# Design review: a minibinder against a bacterial STAS domain-containing protein

The target is a STAS domain-containing protein from Bacteria.

Target sequence: MITAKFENMGTYGIISVEGEVNILNNNEFKSIFNEAFNAGQYKIVVNFSKTTYIDSSAISVIISARNTIVSKNGVITFCNLPVTIEKVFGIIGFKGVVNFFKTIEEAVAFIESK

Starting binder sequence: SNVSPDQKLQALLPVDLKLEDETKAKIQAIKNAGGSQGEIMKVVKDHAEEGARKAIDLFAELDAL

Structure prediction before any mutation:
């Protein structure tokens, strides 16, 4: 079960994800990024503090969203990664491509400096 | 020679999307046949494991170039 929410903070947006993202709900995850894009927001912090698990279907959504964000000269960053998600991001090489932060405050500070 | 992290992610995307299409078709076939929620959840779990395996294999292949 996924719950995802977009909040537009003006100079950046926050996408919060709760629960598991898998093949059954990856379209709901994708729609939250599209909501941000429809609002014209391409500086995005993804908060994983309540996320329990993600798989390749979540990864494809994130890669596609990142491609859109980069094409608009935006920035995507992540915060509050549980150890399980941090390991997944390590396996797929995200650590070499995007920035991660322990806290949302650090992620916001980074994205606002961009 | 060396494949950048970004190039690896771009190579992974079509692999993940193809696997996603295959898995969603399998789930729909189970639903159409009146299959159980247990059968669907096994497919969901298998998809997650296969996706991880494909990413590891792809990156090992790209690193070997």
């Amino acid at each position: 079960m996924i719950t995802a929410k977009f909040e537009n903070m003006g100079t950046y947006g926050i996408i919060s994800v709760e629960g598991e993202v898998n093949i059954l709900n990856n379209n709901e995850f994708k729609s939250i990024f599209n909501e941000a894009f429809n609002a014209g927001q391409y500086k995005i912090v993804v908060n994983f503090s309540k996320t329990t698990y993600i798989d390749s279907s979540a990864i494809s959504v994130i890669i596609s969203a990142r491609n859109t964000i980069v094409s608009k000269n935006g920035v995507i960053t992540f915060c509050n990664l549980p150890v399980t998600i941090e390991k997944v991001f390590g396996i797929i090489g995200f650590k070499g491509v995007v920035n991660f932060f322990k806290t949302i405050e650090e992620a916001v500070a980074f994205i606002e400096s961009k | 020679s060396n494949v950048s992290p970004d190039q690896k992610l771009q190579a992974l995307l079509p692999v993940d999307l193809k696997l996603e299409d295959e898995t969603k078709a399998k789930i729909q076939a189970i639903k159409n046949a009146g299959g159980s929620q247990g059968e669907i959840m096994k497919v969901v779990k298998d998809h997650a494991e296969e996706g991880a395996r494909k990413a590891i294999d792809l990156f090992a292949e790209l690193d070997a170039l």

No laboratory measurements went into this review: the structures and the binding effects alike are computational predictions.

## E20A

The first mutation was in helix 1 of the binder, where Glu20 lay against the target's Ile23 and hydrogen-bonded to the target's Asn26 and Ser60. Alanine cuts the side chain back to a single methyl group and removes its charge.

For the E20A variant, the predicted binding affinity declined, and the starting design stayed as the template. In the model, Ala20 kept only a faint contact with Ile23, and both hydrogen bonds were gone. The likely reason is that alanine has no polar group with which to replace them.

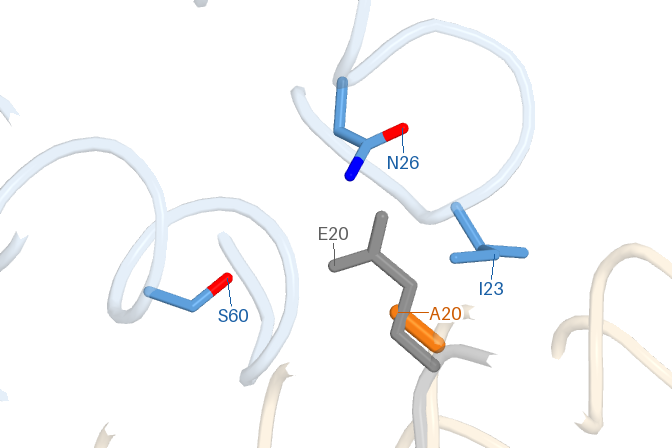
Close-up of E20A, with the old side chain in gray, the new one in orange and target residues Ile23, Asn26 and Ser60 in blue. Throughout, dashed lines are the polar contacts of just the one model drawn; only those that persist from model to model count as bonds in the text.

## L13A

Leu13, also in helix 1, sat against the target's Ser60 and Ile63. This mutation kept the position nonpolar but took away most of the side chain's bulk.

Comment attached to L13A: it seems, by prediction, to hurt binding badly. The template did not change. The mutant's complex was not predicted with confidence, so its contacts can't be read in detail. A plausible explanation is that alanine is too small to fill the space leucine occupied beside Ile63.

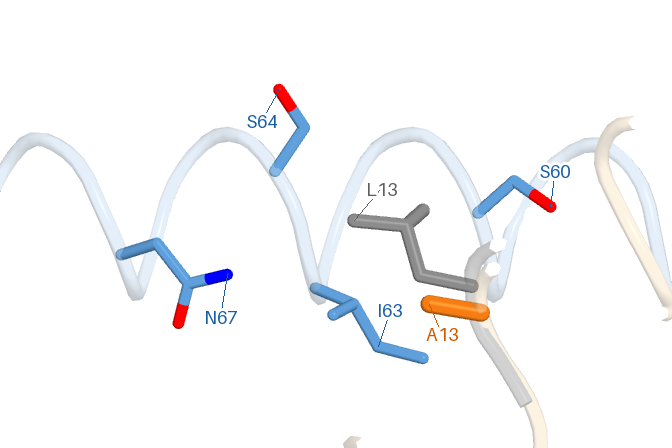
Close-up of L13A, with target residues Ser60, Ile63, Ser64 and Asn67.

## H47Q

His47 is in helix 2 of the binder. In the template it rested on the target's Ile23 and hydrogen-bonded to the target's Ser56. Glutamine is still polar and can still hydrogen-bond, but it lacks the aromatic ring.

The H47Q variant should, on the computed ranking, bind the target far less tightly than the running best, and it was set aside. Here too the model gave no trustworthy placement of the binder. The loss suggests that hydrogen-bonding ability alone doesn't meet the need at this position, and that the ring of histidine matters as well.

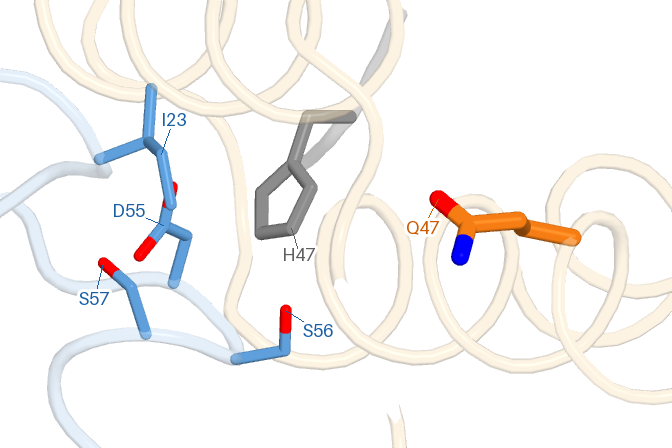
Close-up of H47Q, the variant laid onto the earlier design's pose, with target residues Ile23, Asp55, Ser56 and Ser57.

## Q10N

Gln10 in helix 1 hydrogen-bonded to the target's Asn67. Asparagine carries the same amide group on a side chain one carbon shorter, so this was a test of length more than of chemistry.

Versus the running best, the Q10N variant was predicted to be the weaker binder, and the template stood. Asn10 still hydrogen-bonded to Asn67 in the model. What disappeared was elsewhere: the bond between the binder's Glu20 and the target's Ser60. Perhaps the shorter side chain held its partner only at some cost to the neighboring contacts, but the contacts don't settle the matter.

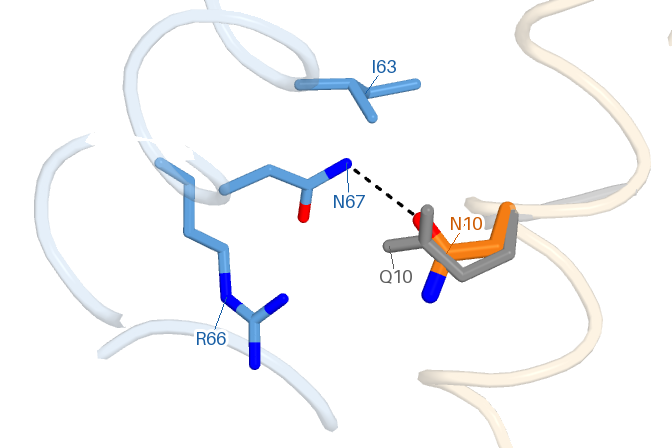
Close-up of Q10N, with target residues Ile63, Arg66 and Asn67.

## E20P

This mutant returned to Glu20, which in the template still touched Ile23 and hydrogen-bonded to Asn26 and Ser60 on the target. Proline removes the charged group, as alanine did, and is also poorly tolerated inside a helix.

The binder with E20P should, by prediction, bind the target much less avidly than the running best. It was not carried forward. No reliable pose came out of the modelling. The drop was larger than for E20A, which fits the idea that proline disturbs helix 1 itself as well as deleting the glutamate's contacts.

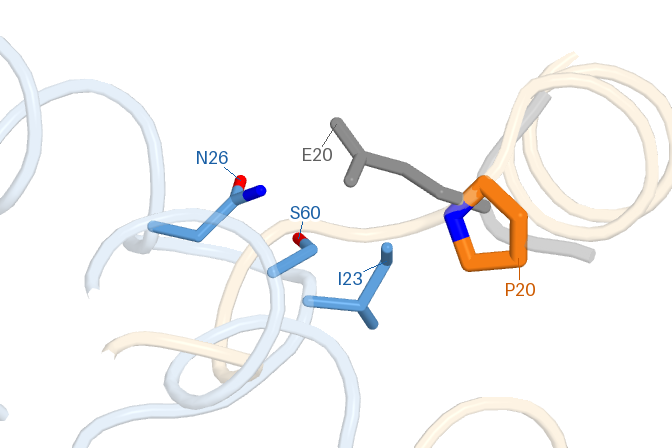
Close-up of E20P, the variant laid onto the earlier design's pose, with target residues Ile23, Asn26 and Ser60.

## D16F

Asp16 lies in helix 1, between Leu13 and Glu20. It made only glancing contact with the target's Ser56, Ile59 and Ser60. Phenylalanine exchanges a small, negatively charged side chain for a large aromatic one.

Predicted call on D16F: it enhances binding. This mutant became the new template. Phe16 now lay firmly against Ser56 and Ile59. The probable gain is nonpolar surface set against Ile59, where the aspartate had offered a charge with no partner among its contacts.

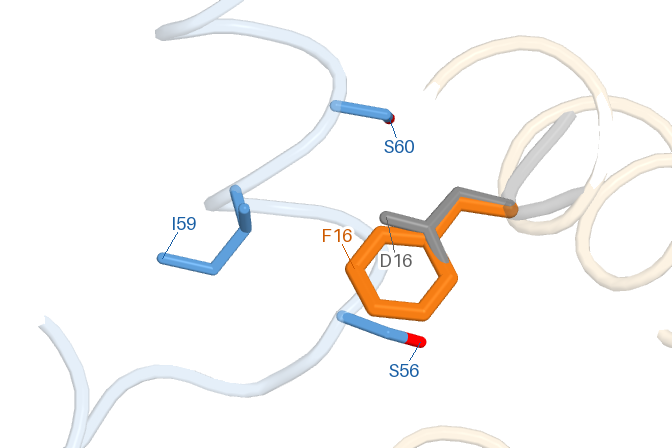
Close-up of D16F, with target residues Ser56, Ile59 and Ser60.

## F16T

The next mutation fell on the same position. Phe16 was resting on the target's Ser56 and Ile59, and threonine is much smaller, partly polar and not aromatic.

For the F16T variant, the computed binding affinity declined relative to the phenylalanine template, which was kept. Thr16 made only slight contact with Ser56 and Ser60, and the contact with Ile59 was gone. This agrees with the reading of D16F, that bulk and nonpolar surface are what count here. Threonine was compared only with phenylalanine, not with the original aspartate.

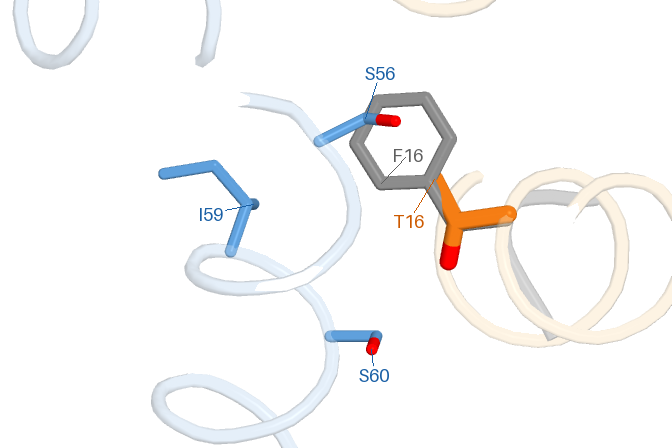
Close-up of F16T, with target residues Ser56, Ile59 and Ser60.

## L13A, on the D16F template

L13A was then tried again, this time with Phe16 in place. Leu13 still touched the target's Ser60 and Ile63, so the question was whether the new phenylalanine could make up for a smaller neighbor.

Comment attached to this second L13A: it again seems, by prediction, to hurt binding severely. The template was unchanged. This time Ala13 could be seen in the model, still against Ile63 but no longer against Ser60. The likely cause is lost bulk, which Phe16 evidently didn't replace.

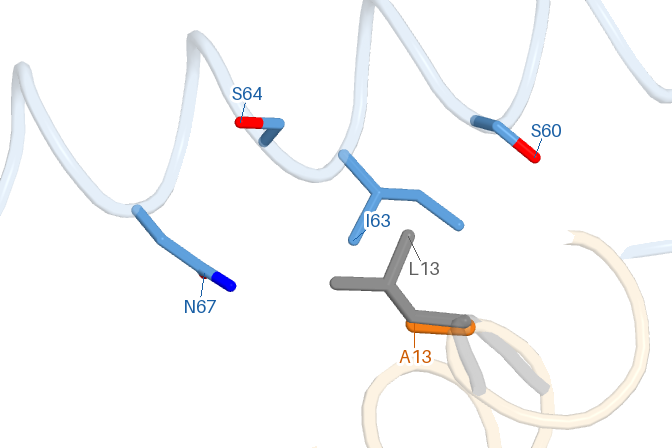
Close-up of L13A on the D16F template, with target residues Ser60, Ile63, Ser64 and Asn67.

## D6E

Asp6, near the start of helix 1, formed a salt bridge with the target's Arg66. Glutamate has the same negative charge on a side chain one carbon longer.

The D6E variant should, according to the prediction, bind the target more tightly than the running best, and it became the template. Glu6 kept the salt bridge to Arg66, and the binder's Leu9 now touched Arg66 too. The extra length may let the charge pair sit more comfortably, though the salt bridge itself was there before.

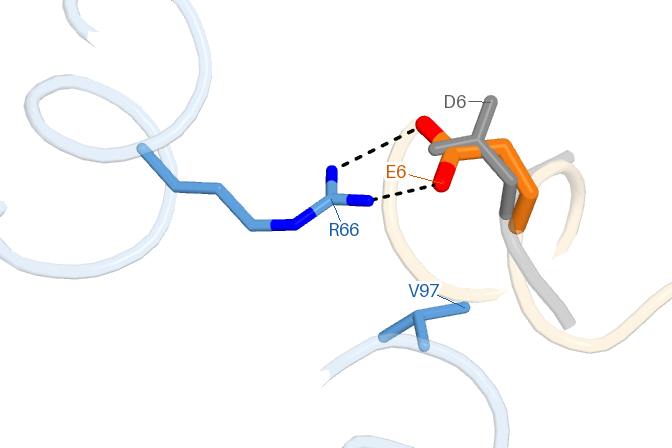
Close-up of D6E, with target residues Arg66 and Val97.

## A48G

Ala48 in helix 2 was in light contact with the target's Tyr53 and Asp55. Glycine removes its methyl group, the smallest trim available.

Versus the running best, the A48G variant was predicted to be an equally good binder, so the template was retained. Gly48 had the same light contacts with Tyr53 and Asp55, while the binder's Ile27 lost its contact with the target's Ile23. So little side chain was at stake that a small effect is unsurprising.

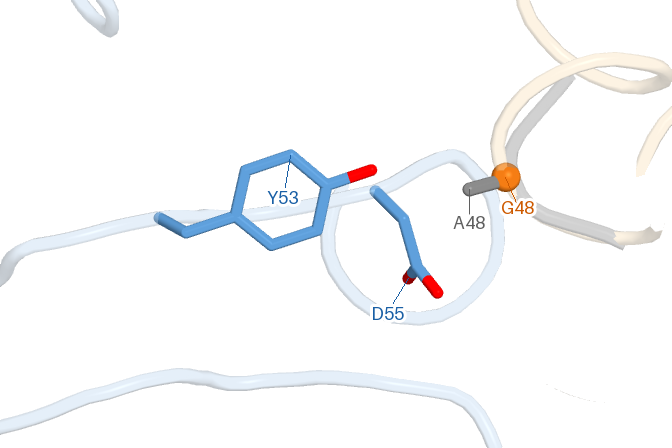
Close-up of A48G, with target residues Tyr53 and Asp55.

## L17Q

Leu17 in helix 1 only grazed the target's Ser60. Glutamine is about as long but polar.

The binder with L17Q should, as modelled, bind the target as avidly as the running best. It did not replace the template. Gln17 had no lasting contact with the target. Elsewhere, the binder's Leu12 gained contact with Ile63 and its Ala48 with Tyr53. The simplest inference is that the side chain at 17 had little to lose.

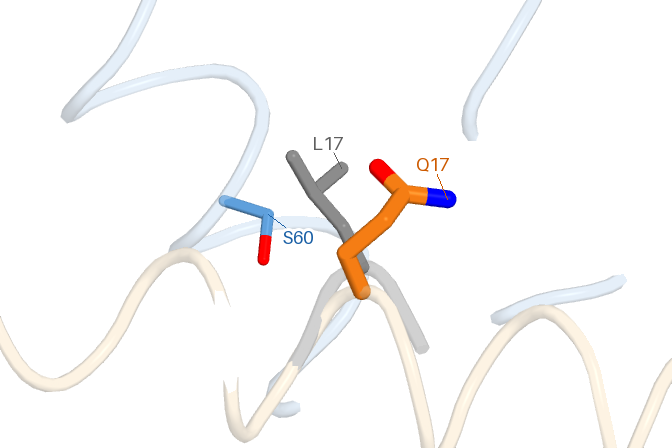
Close-up of L17Q, with target residue Ser60.

## L17Y

The same leucine, with the same slight touch on Ser60, was next changed to tyrosine, which is larger and aromatic and carries a hydroxyl group.

Predicted call on L17Y: it does next to nothing to binding, and the template stayed put. Tyr17 did settle against Ser60, and Leu12 and Ala48 gained the same contacts as in L17Q. Against that, the binder's Lys24 lost its hydrogen bond to Asn26, and Ile27 lost its contact with Ile23. These gains and losses may roughly cancel.

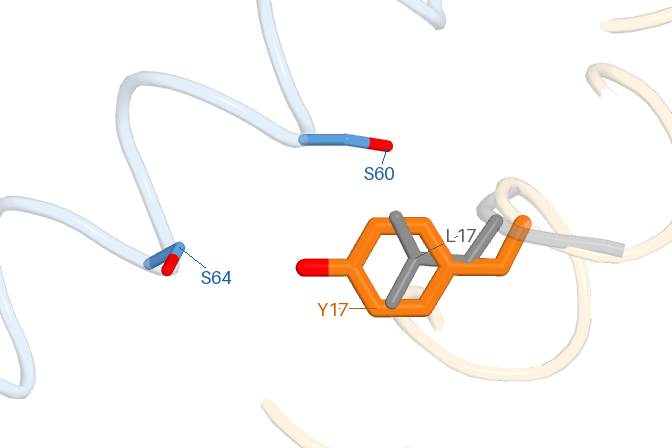
Close-up of L17Y, with target residues Ser60 and Ser64.

## F59M

Phe59 in helix 2 rested on the target's Ile92. Methionine is also nonpolar, but its side chain is flexible and unbranched where phenylalanine's ends in a rigid ring.

For the F59M variant, the predicted binding affinity improved, and this mutant became the template. Met59 reached both Ile91 and Ile92, and Ala48 gained contact with Tyr53. A flexible nonpolar side chain probably adapts better to the pair of isoleucines.

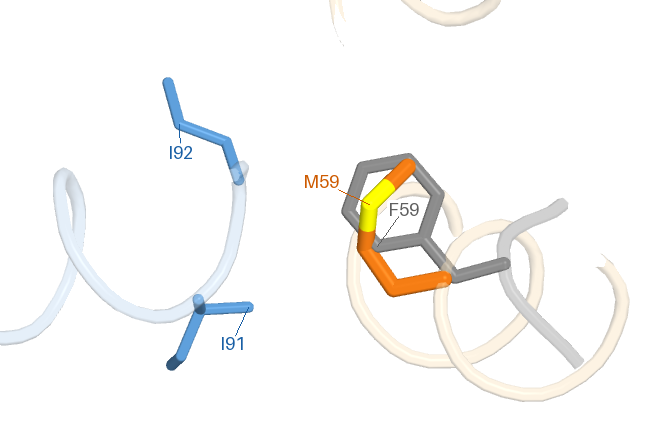
Close-up of F59M, with target residues Ile91 and Ile92.

## H47R

In this template His47 touched the target's Ile23 and hydrogen-bonded to both Asp55 and Ser56. Arginine is longer and positively charged, which on paper might suit Asp55.

Comment attached to H47R: it seems, by prediction, to hurt binding. The template kept its histidine. Arg47 held no steady contact with the target, and Ala48 lost its contact with Tyr53. Arginine's size and flexibility may not suit the space histidine fills, and the nearby negative charge didn't rescue it.

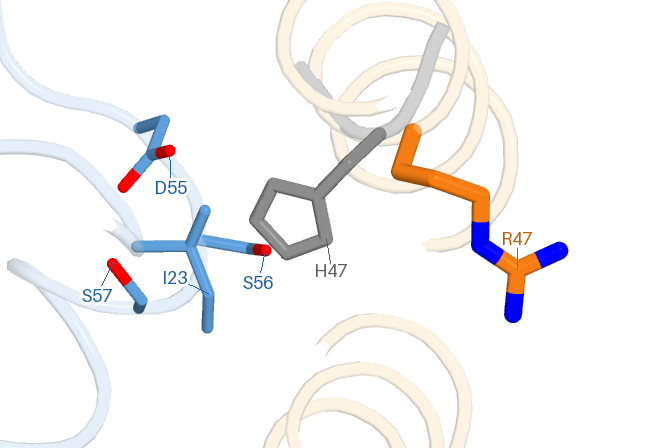
Close-up of H47R, with target residues Ile23, Asp55, Ser56 and Ser57.

## L9M

Leu9 in helix 1 touched the target's Ile63, Arg66, Ile92 and Phe94. Methionine keeps the position nonpolar and of similar size.

The L9M variant should, by the computed ranking, bind the target about as well as the running best, so the template was not replaced. Met9 kept Ile63, Arg66 and Phe94 and exchanged Ile92 for Val97, while Met59 lost its contact with Ile91. Similar size and polarity probably account for the small effect.

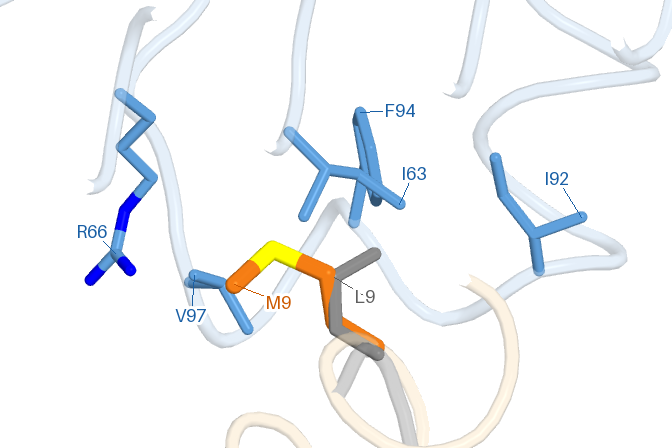
Close-up of L9M, with target residues Ile63, Arg66, Ile92, Phe94 and Val97.

## G51A

Gly51 in helix 2 passed close to the target's Ser56 with only a slight contact. Alanine adds one methyl group.

Versus the running best, the G51A variant was predicted to be the weaker binder, and the template was kept. Ala51 touched Ser56 as lightly as before. Leu9 gained Val97 and Glu20 gained Ser57, but Leu9 lost Arg66, His47 lost its bond to Asp55, and Ala48 lost Tyr53. The added methyl may crowd this close approach, though the local contact doesn't show it.

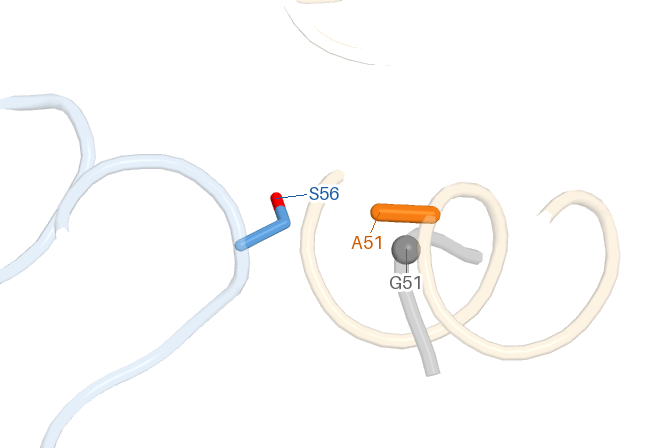
Close-up of G51A, with target residue Ser56.

## The final design

The best design overall is the template that carries D6E/D16F/F59M. It was predicted to bind far better than the starting binder, with a confidently modelled interface.

Final binder sequence: SNVSPEQKLQALLPVFLKLEDETKAKIQAIKNAGGSQGEIMKVVKDHAEEGARKAIDLMAELDAL

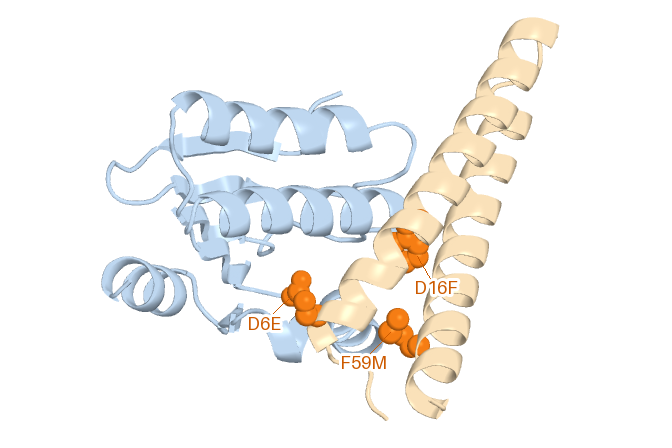
The whole final complex, with the target in pale blue, the binder in pale orange and the side chains that differ from the start as orange spheres.

## What this target wants from a binder

The predictions favor a nonpolar stripe along helix 1, facing the target's Ile59, Ile63, Ile92 and Phe94. Position 13 needs the bulk of leucine, since alanine failed there on two templates. Position 16 favors a large aromatic over aspartate or threonine. Position 9 accepts leucine or methionine. In helix 2, position 59 favors methionine over phenylalanine beside Ile91 and Ile92.

Polar groups pay off where they have a partner. A negative charge at position 6 pairs with the target's Arg66, and glutamate is favored over aspartate. Glu20 is worth keeping for Ile23 and Asn26, and proline there looks especially harmful. Gln10 is favored over asparagine beside Asn67, for reasons that remain unclear. His47 looks hard to replace, as neither glutamine nor arginine served in its place next to Ile23, Asp55 and Ser56.

Position 17 tolerated both a polar and an aromatic replacement, and position 48 tolerated glycine, so both look like places to adjust other properties of the binder. Position 51 is best left as glycine. Above all, the predictions advise against shrinking the nonpolar side chains at 13 and 16, and against assuming that a kept contact means kept affinity.